# Reshaping a nanobody against a Trypanosoma cruzi calpain-like protein

The target is a putative calpain-like cysteine peptidase from Trypanosoma cruzi.

Target sequence: MGCGASSRPYVDYRNGKPNFKGDEIVRGFDEGNGLLFRIVNNKKRRWAYYNDTTEYEMHVKVTFSEDCNVRALGRTHLQKLESGEYLATIVVHPCETEMFIEGRVNGFQAKMDAVPTDRYKHRRRRRKGGCCS

Starting nanobody (VHH), numbered sequentially: QVQLVESGGGLVQAGGSLRLSCAASGSLSSFLYIGWYRQAPGKERELVAAIIPLFGSTYYADSVKGRFTISRDNAKNTVYLQMNSLKPEDTAVYYCAARDKATRRLYWGQGTQVTVSS

This is the structural model for those sequences.
């Protein structure tokens, strides 16, 4: 995508790269390089999350205001609350990208928790890592 | 190599308390996290509590919040799990686990049995 100078966001990922392209990237945590990244494609109105750690699974909870119109993608669980808000939840495992939601978003609050996990197996990144391909 | 040795398990009546200890062979500052997992028969191992230095924080599973407290004694390279208001569903083998910062490997103790009778 694009050659020459680009205004797309840049992140120095440590353990791979997301397998979803967006025009907006939001860090999930202040620590490290951001650890978890929300990748937003505003034209397609899609969100994904990429977990750039090997040691944490990321528990994402986003509460959307009732005037949003969103649907779950991938493994996301989405439910309507008694308040009229929508709660979307997903767990993003180490080095994985998960599609999250699609639609029109107005107000929302996101909560992210990094939970230690023993799921990530020792593998060499391949060249692997797909990180450069 | 990291070695972790648990102690403090045993049999206790529901409502009782136990304190588990995990002595590490080296400095606790060498870990990305250190904490406790548990595994009941026929169930998957689950994370119970951990100290996570990067966030300056502790993690607790929802099922133990308010009842269990994890703490550390840096001078003794030891992590503790204070377990209060124990329930029969807390019955499990409890494992100390630490993820080494340098190697990123996860090291495990051999486990200590906790049995909570009704």
């Amino acid at each position: 995508m694009g050659c020459g100078a680009s205004s797309r966001p840049y992140v120095d990922y440590r353990n791979g790269k997301p397998n979803f392209k967006g025009d907006e990237i939001v860090r999930g945590f202040d620590e490290g390089n951001g650890l978890l990244f929300r990748i937003v494609n505003n034209k397609k109105r899609r969100w994904a999350y990429y977990n750039d750690t090997t040691e944490y699974e990321m528990h994402v909870k986003v509460t959307f205001s009732e005037d949003c119109n969103v649907r779950a993608l991938g493994r996301t669980h989405l439910q309507k609350l008694e308040s009229g808000e929508y709660l979307a939840t997903i767990v993003v495992h180490p080095c994985e990208t998960e599609m999250f939601i699609e639609g029109r978003v107005n107000g929302f609050q996101a909560k992210m928790d990094a939970v230690p996990t023993d799921r990530y197996k020792h593998r060499r990144r391949r060249r692997k890592g797909g990180c450069c391909s | 190599q990291v070695q972790l040795v648990e102690s403090g398990g045993g049999l206790v009546q529901a409502g009782g308390s136990l304190r588990l200890s995990c002595a590490a062979s080296g400095s606790l500052s060498s870990f990305l996290y250190i904490g406790w997992y548990r595994q009941a028969p026929g169930k998957e191992r689950e994370l119970v509590a951990a100290i996570i230095p990067l966030f300056g924080s502790t993690y607790y599973a929802d099922s133990v919040k308010g009842r269990f407290t994890i703490s550390r004694d840096n001078a003794k390279n030891t992590v503790y799990l204070q377990m209060n208001s124990l329930k029969p569903e807390d019955t499990a083998v409890y494992y100390c686990a630490a993820r080494d910062k340098a190697t990123r490997r996860l090291y495990w103790g051999q486990g200590t049995q906790v049995t909570v009778s009704s």

All structures and binding outcomes here are computed predictions, untested by experiment.

## The CDR2 tip and neighbouring loops

Round 1 makes F55→M + R99→E, in CDR2 and CDR3, and is predicted to impair binding. The binder's F55 ring lies against target F29, E31, L35, Y56 and A114, while its R99 rests on target E55 and hydrogen-bonds to the backbone of target T117. The variant cannot be placed reliably. Losing the ring or putting one acid beside another could each be responsible.

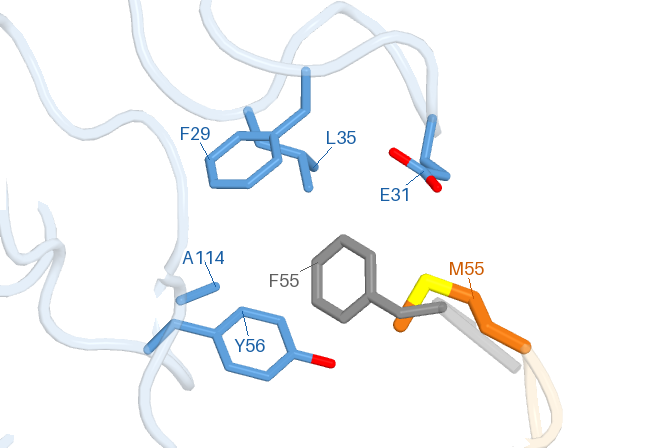
F55→M, overlaid on the earlier pose, with the old side chain gray, the new one orange and target F29, E31, L35, Y56 and A114 blue. Only one of the repeated predictions is pictured each time, with dashes for its possible hydrogen bonds; the text goes by what most predictions agree on, which may be fewer bonds.

Round 2 tries L54→W in CDR2, which is expected to hurt. The leucine leans on target E31, and the tryptophan variant has no dependable pose. An indole may be too bulky for this spot.

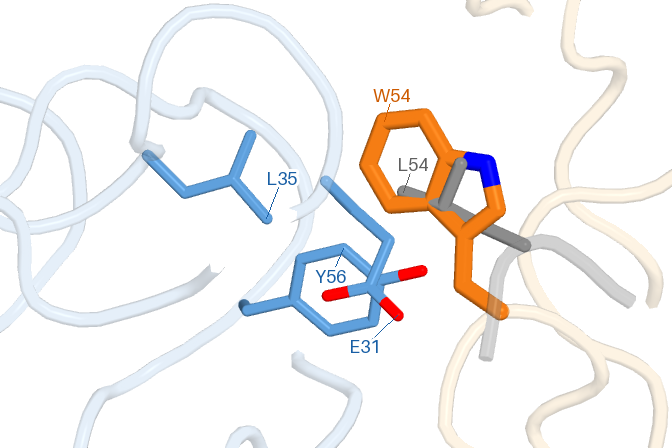
L54→W beside target E31, L35 and Y56.

For Y33→F in CDR1, round 3, the predicted effect is negative. The tyrosine touches target P116 and hydrogen-bonds to the backbone of target T117. The new contacts are uncertain, but the swap removes only a hydroxyl, so that bond is the likely loss.

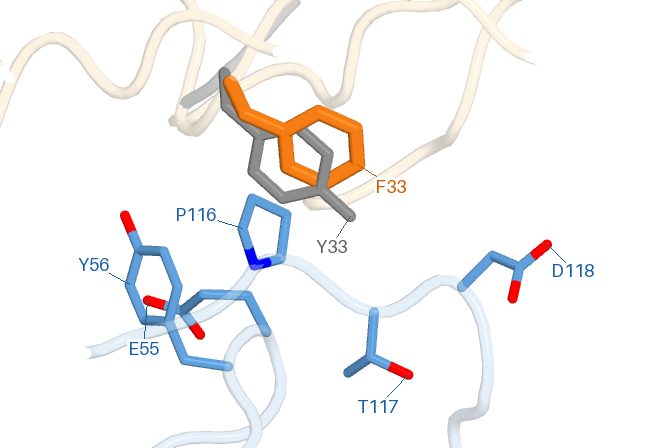
Y33→F with target E55, Y56, P116 and T117.

Round 4 makes R99→L alone, and the variant is predicted to bind more weakly. Leucine can neither donate arginine's side-chain hydrogen bond to target T117 nor complement the charge of target E55, and no convincing pose emerges. Since a neutral replacement also loses, the arginine probably contributes something of its own.

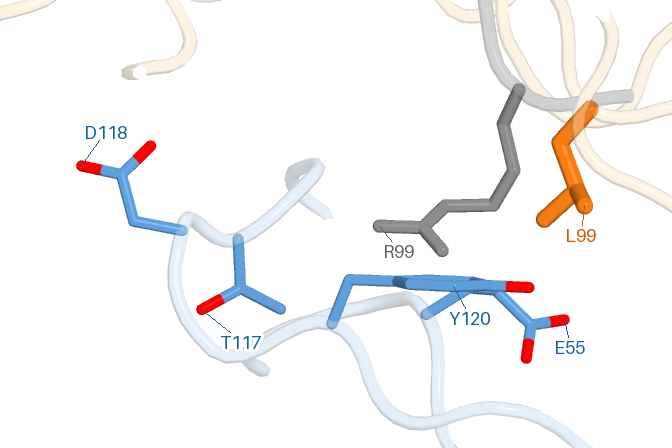
R99→L near target E55, T117 and D118.

I52→Y, in CDR2, is round 5 and is predicted to impair binding. The isoleucine fits against target Y56 and P116. I suspect a long, rigid ring crowds that space, though the variant's placement is too uncertain to show it.

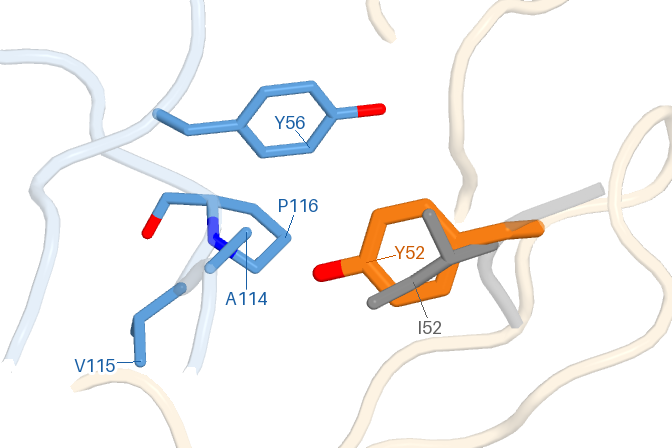
I52→Y, overlaid on the earlier pose, with target Y56, A114, V115 and P116.

Round 6 pairs a CDR1 swap with one in CDR2, L32→H + F55→K, and is expected to hurt. Beforehand, binder L32 touches target E55 and binder F55 covers the largely nonpolar patch around target F29; afterwards, the pose is unresolved. Burying a lysine there could be costly even with target E31 nearby, but the histidine may share the blame.

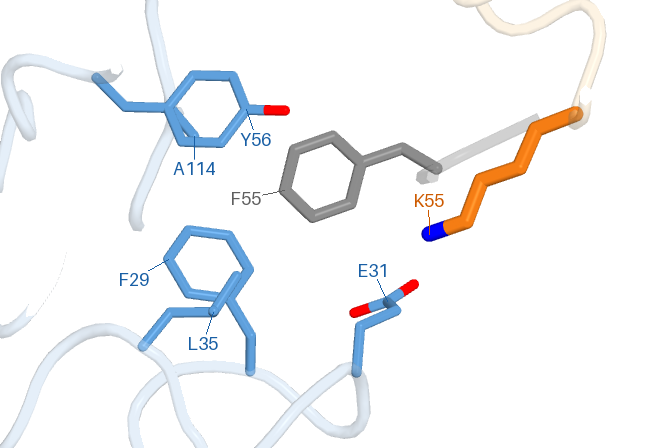
F55→K, overlaid on the earlier pose, among target F29, E31, L35, Y56 and A114.

With F55→P in round 7, the nanobody is predicted to bind more weakly. Proline lacks the phenyl ring's reach across that patch and restricts the loop backbone, either of which could explain why no clear pose appears. The starting design is still the running best.

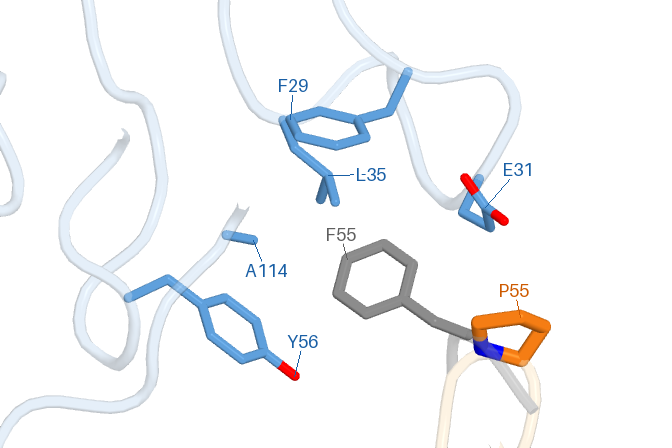
F55→P, overlaid on the earlier pose, facing target F29, E31, L35, Y56 and A114.

## The surface around target Y56 and P116

Round 8 combines Y33→W + Y59→V, in CDR1 and CDR2, and is predicted to improve binding. The tryptophan keeps the contact with target P116, spreads onto target E55 and Y56, and trades the hydrogen bond to the target's T117 backbone for one to its E55 backbone. The valine touches target P116 where the tyrosine touched target V115. In the binder's framework, Y37 gains a hydrogen bond to the backbone of target D118.

A broader ring that still carries a donor seems well suited to this mix of nonpolar surface and exposed backbone, but the two swaps cannot be credited separately. Both enter the running best.

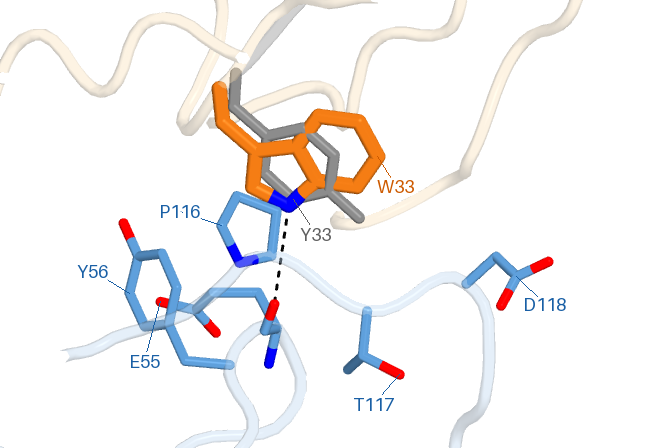
Y33→W with target E55, Y56, P116, T117 and D118.

In round 9, W33→L + F55→L, the predicted effect is strongly negative. Two aromatic rings go at once, along with the indole NH that bonds to target E55, and the model finds no trustworthy arrangement. This round alone cannot say which loss matters more.

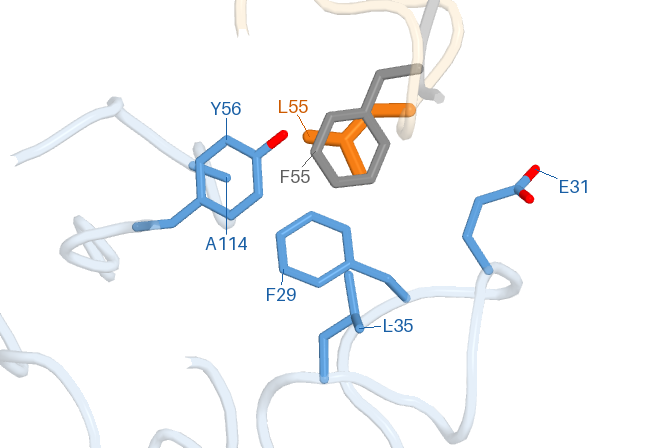
F55→L beside target F29, E31, L35, Y56 and A114.

Round 10 makes L32→Y + A50→I, in CDR1 and CDR2, and is expected to hurt badly. The leucine lies against target E55 and the alanine against target P116. Both replacements are larger, so crowding is plausible, although there is no reliable pose to check.

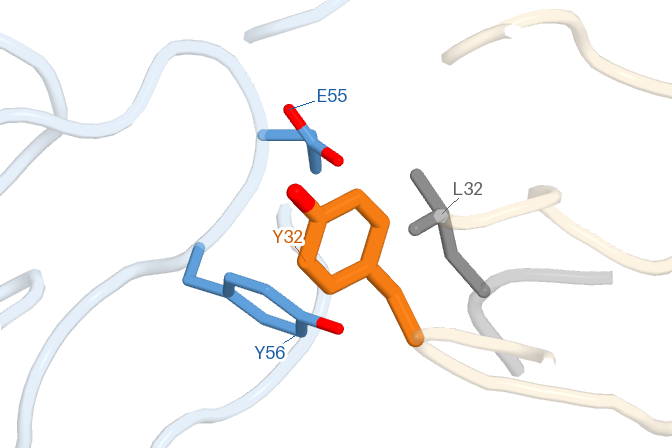
L32→Y next to target E55 and Y56.

## The target F29 patch and the periphery

Round 11 takes F55→L by itself, and the variant is predicted to bind more tightly. Leucine keeps target F29 and E31 but lets go of target L35, Y56 and A114. Meanwhile the backbone of binder L32 gains a hydrogen bond to target Y56, and binder W33 loses its bond to target E55.

Perhaps a compact, branched hydrophobe lets the neighbouring loop settle without the backbone restriction that proline imposes. The ring is evidently dispensable in this background, which points to W33→L, alone or in combination, as the trouble in round 9. Binder L55 joins the running best.

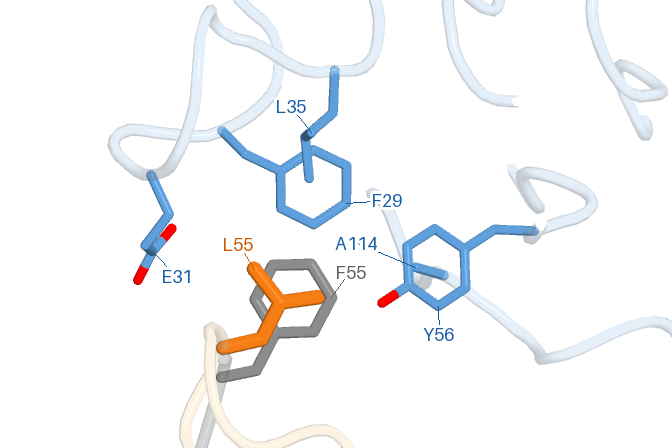
F55→L with target F29, E31, L35, Y56 and A114.

L28→F + T58→L, in CDR1 and CDR2, make up round 12 and are expected to help. Neither position holds a persistent contact with the target before or after, so their contacts do not explain the gain. Both swaps are carried forward, and in this running best the bond from binder W33 to target E55 is present again.

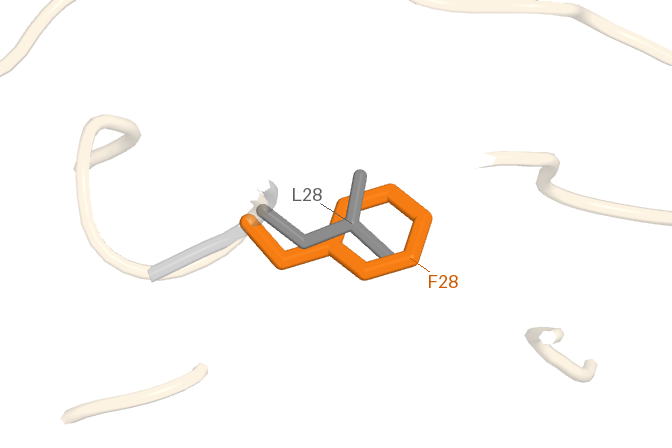
L28→F, with no target residue close enough to be drawn.

## Along target A114 to D118

Round 13, W33→Y + I52→L, is predicted to impair binding severely. The leucine keeps the isoleucine's partners, target Y56, A114 and P116. The tyrosine stays on target Y56 and P116 but gives up both the contact and the hydrogen bond with target E55, and binder Y37 loses its bond to target D118. Those losses suggest position 33, though the altered branching at 52 may also cost something.

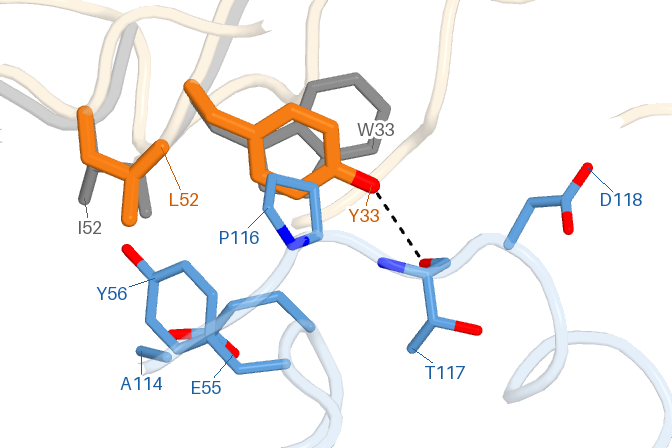
W33→Y + I52→L with target E55, Y56, A114, P116 and D118.

With V59→W in round 14, the nanobody is predicted to bind far more weakly. The valine now nestles against V115 and P116 on a target strand, whereas the tryptophan variant has no settled pose. Tyrosine fitted here in the starting design, so the likely problem is the indole's extra bulk, or less room in the present interface.

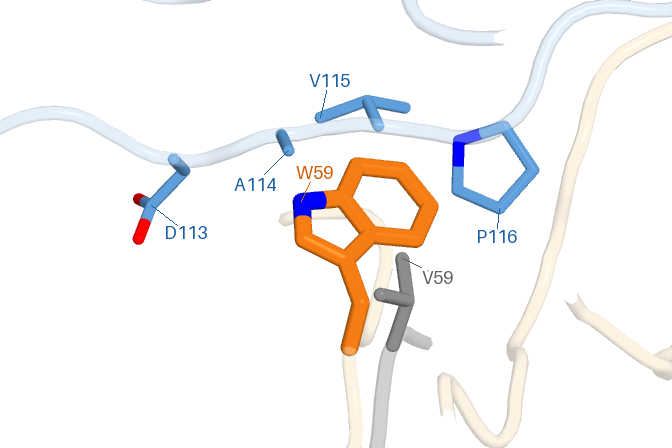
V59→W alongside target D113, A114, V115 and P116.

Round 15 tries W33→Y + L54→I, and the predicted effect is negative. Isoleucine touches target E31 just as leucine does. The tyrosine retains target E55 and P116 but loses target Y56 and the backbone hydrogen bond, while the binder's framework residues Y37 and W108 both come away from target D118. Neither return to tyrosine is a single swap, yet both lose the Y37 bond, suggesting that W33 helps position the framework.

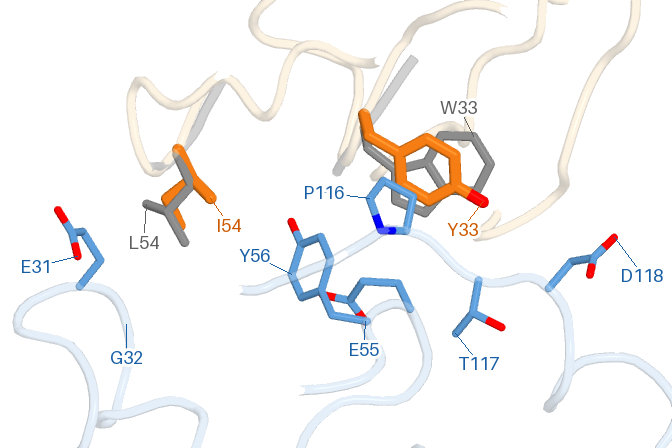
W33→Y + L54→I with target E31, E55, Y56, P116 and D118.

## The interface as a whole

The best design is the one from round 12, carrying L28→F + Y33→W + F55→L + T58→L + Y59→V. It is predicted to bind far more tightly than the start, with moderate confidence in the modelled interface.

Final sequence: QVQLVESGGGLVQAGGSLRLSCAASGSFSSFLWIGWYRQAPGKERELVAAIIPLLGSLVYADSVKGRFTISRDNAKNTVYLQMNSLKPEDTAVYYCAARDKATRRLYWGQGTQVTVSS

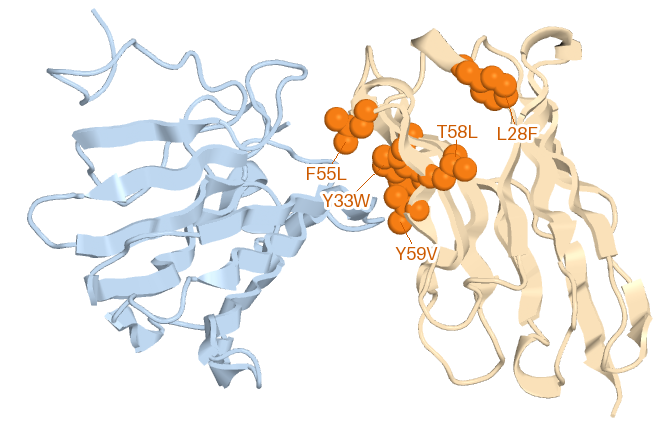
The final complex, with the target pale blue, the binder pale orange and the side chains that differ from the start as orange spheres.

The predictions favor a binder that surrounds target P116 with nonpolar side chains and hydrogen-bonds to the backbone nearby. Binder position 33 appears to want a broad ring with a donor, best supplied by tryptophan, accompanied by the smaller A50, I52 and V59. Leucine suits binder positions 54 and 55, against target E31 and F29, and position 32, beside target E55 and Y56.

On the polar side, the predictions favor arginine at binder 99, next to target E55 and bonded to the target's T117 backbone. Binder Y37, L106 and W108 gather around target D118, and binder R104 bonds to target N15, although none of these four is varied.

The swaps to avoid are those that put large aromatics at binder 52 or 54, tryptophan at 59 or proline at 55, and those that strip the hydrogen-bond donor from 33 or 99. Enlarging 32 and 50, or placing a charge at 55, also looks unfavorable, though that evidence comes only from paired swaps.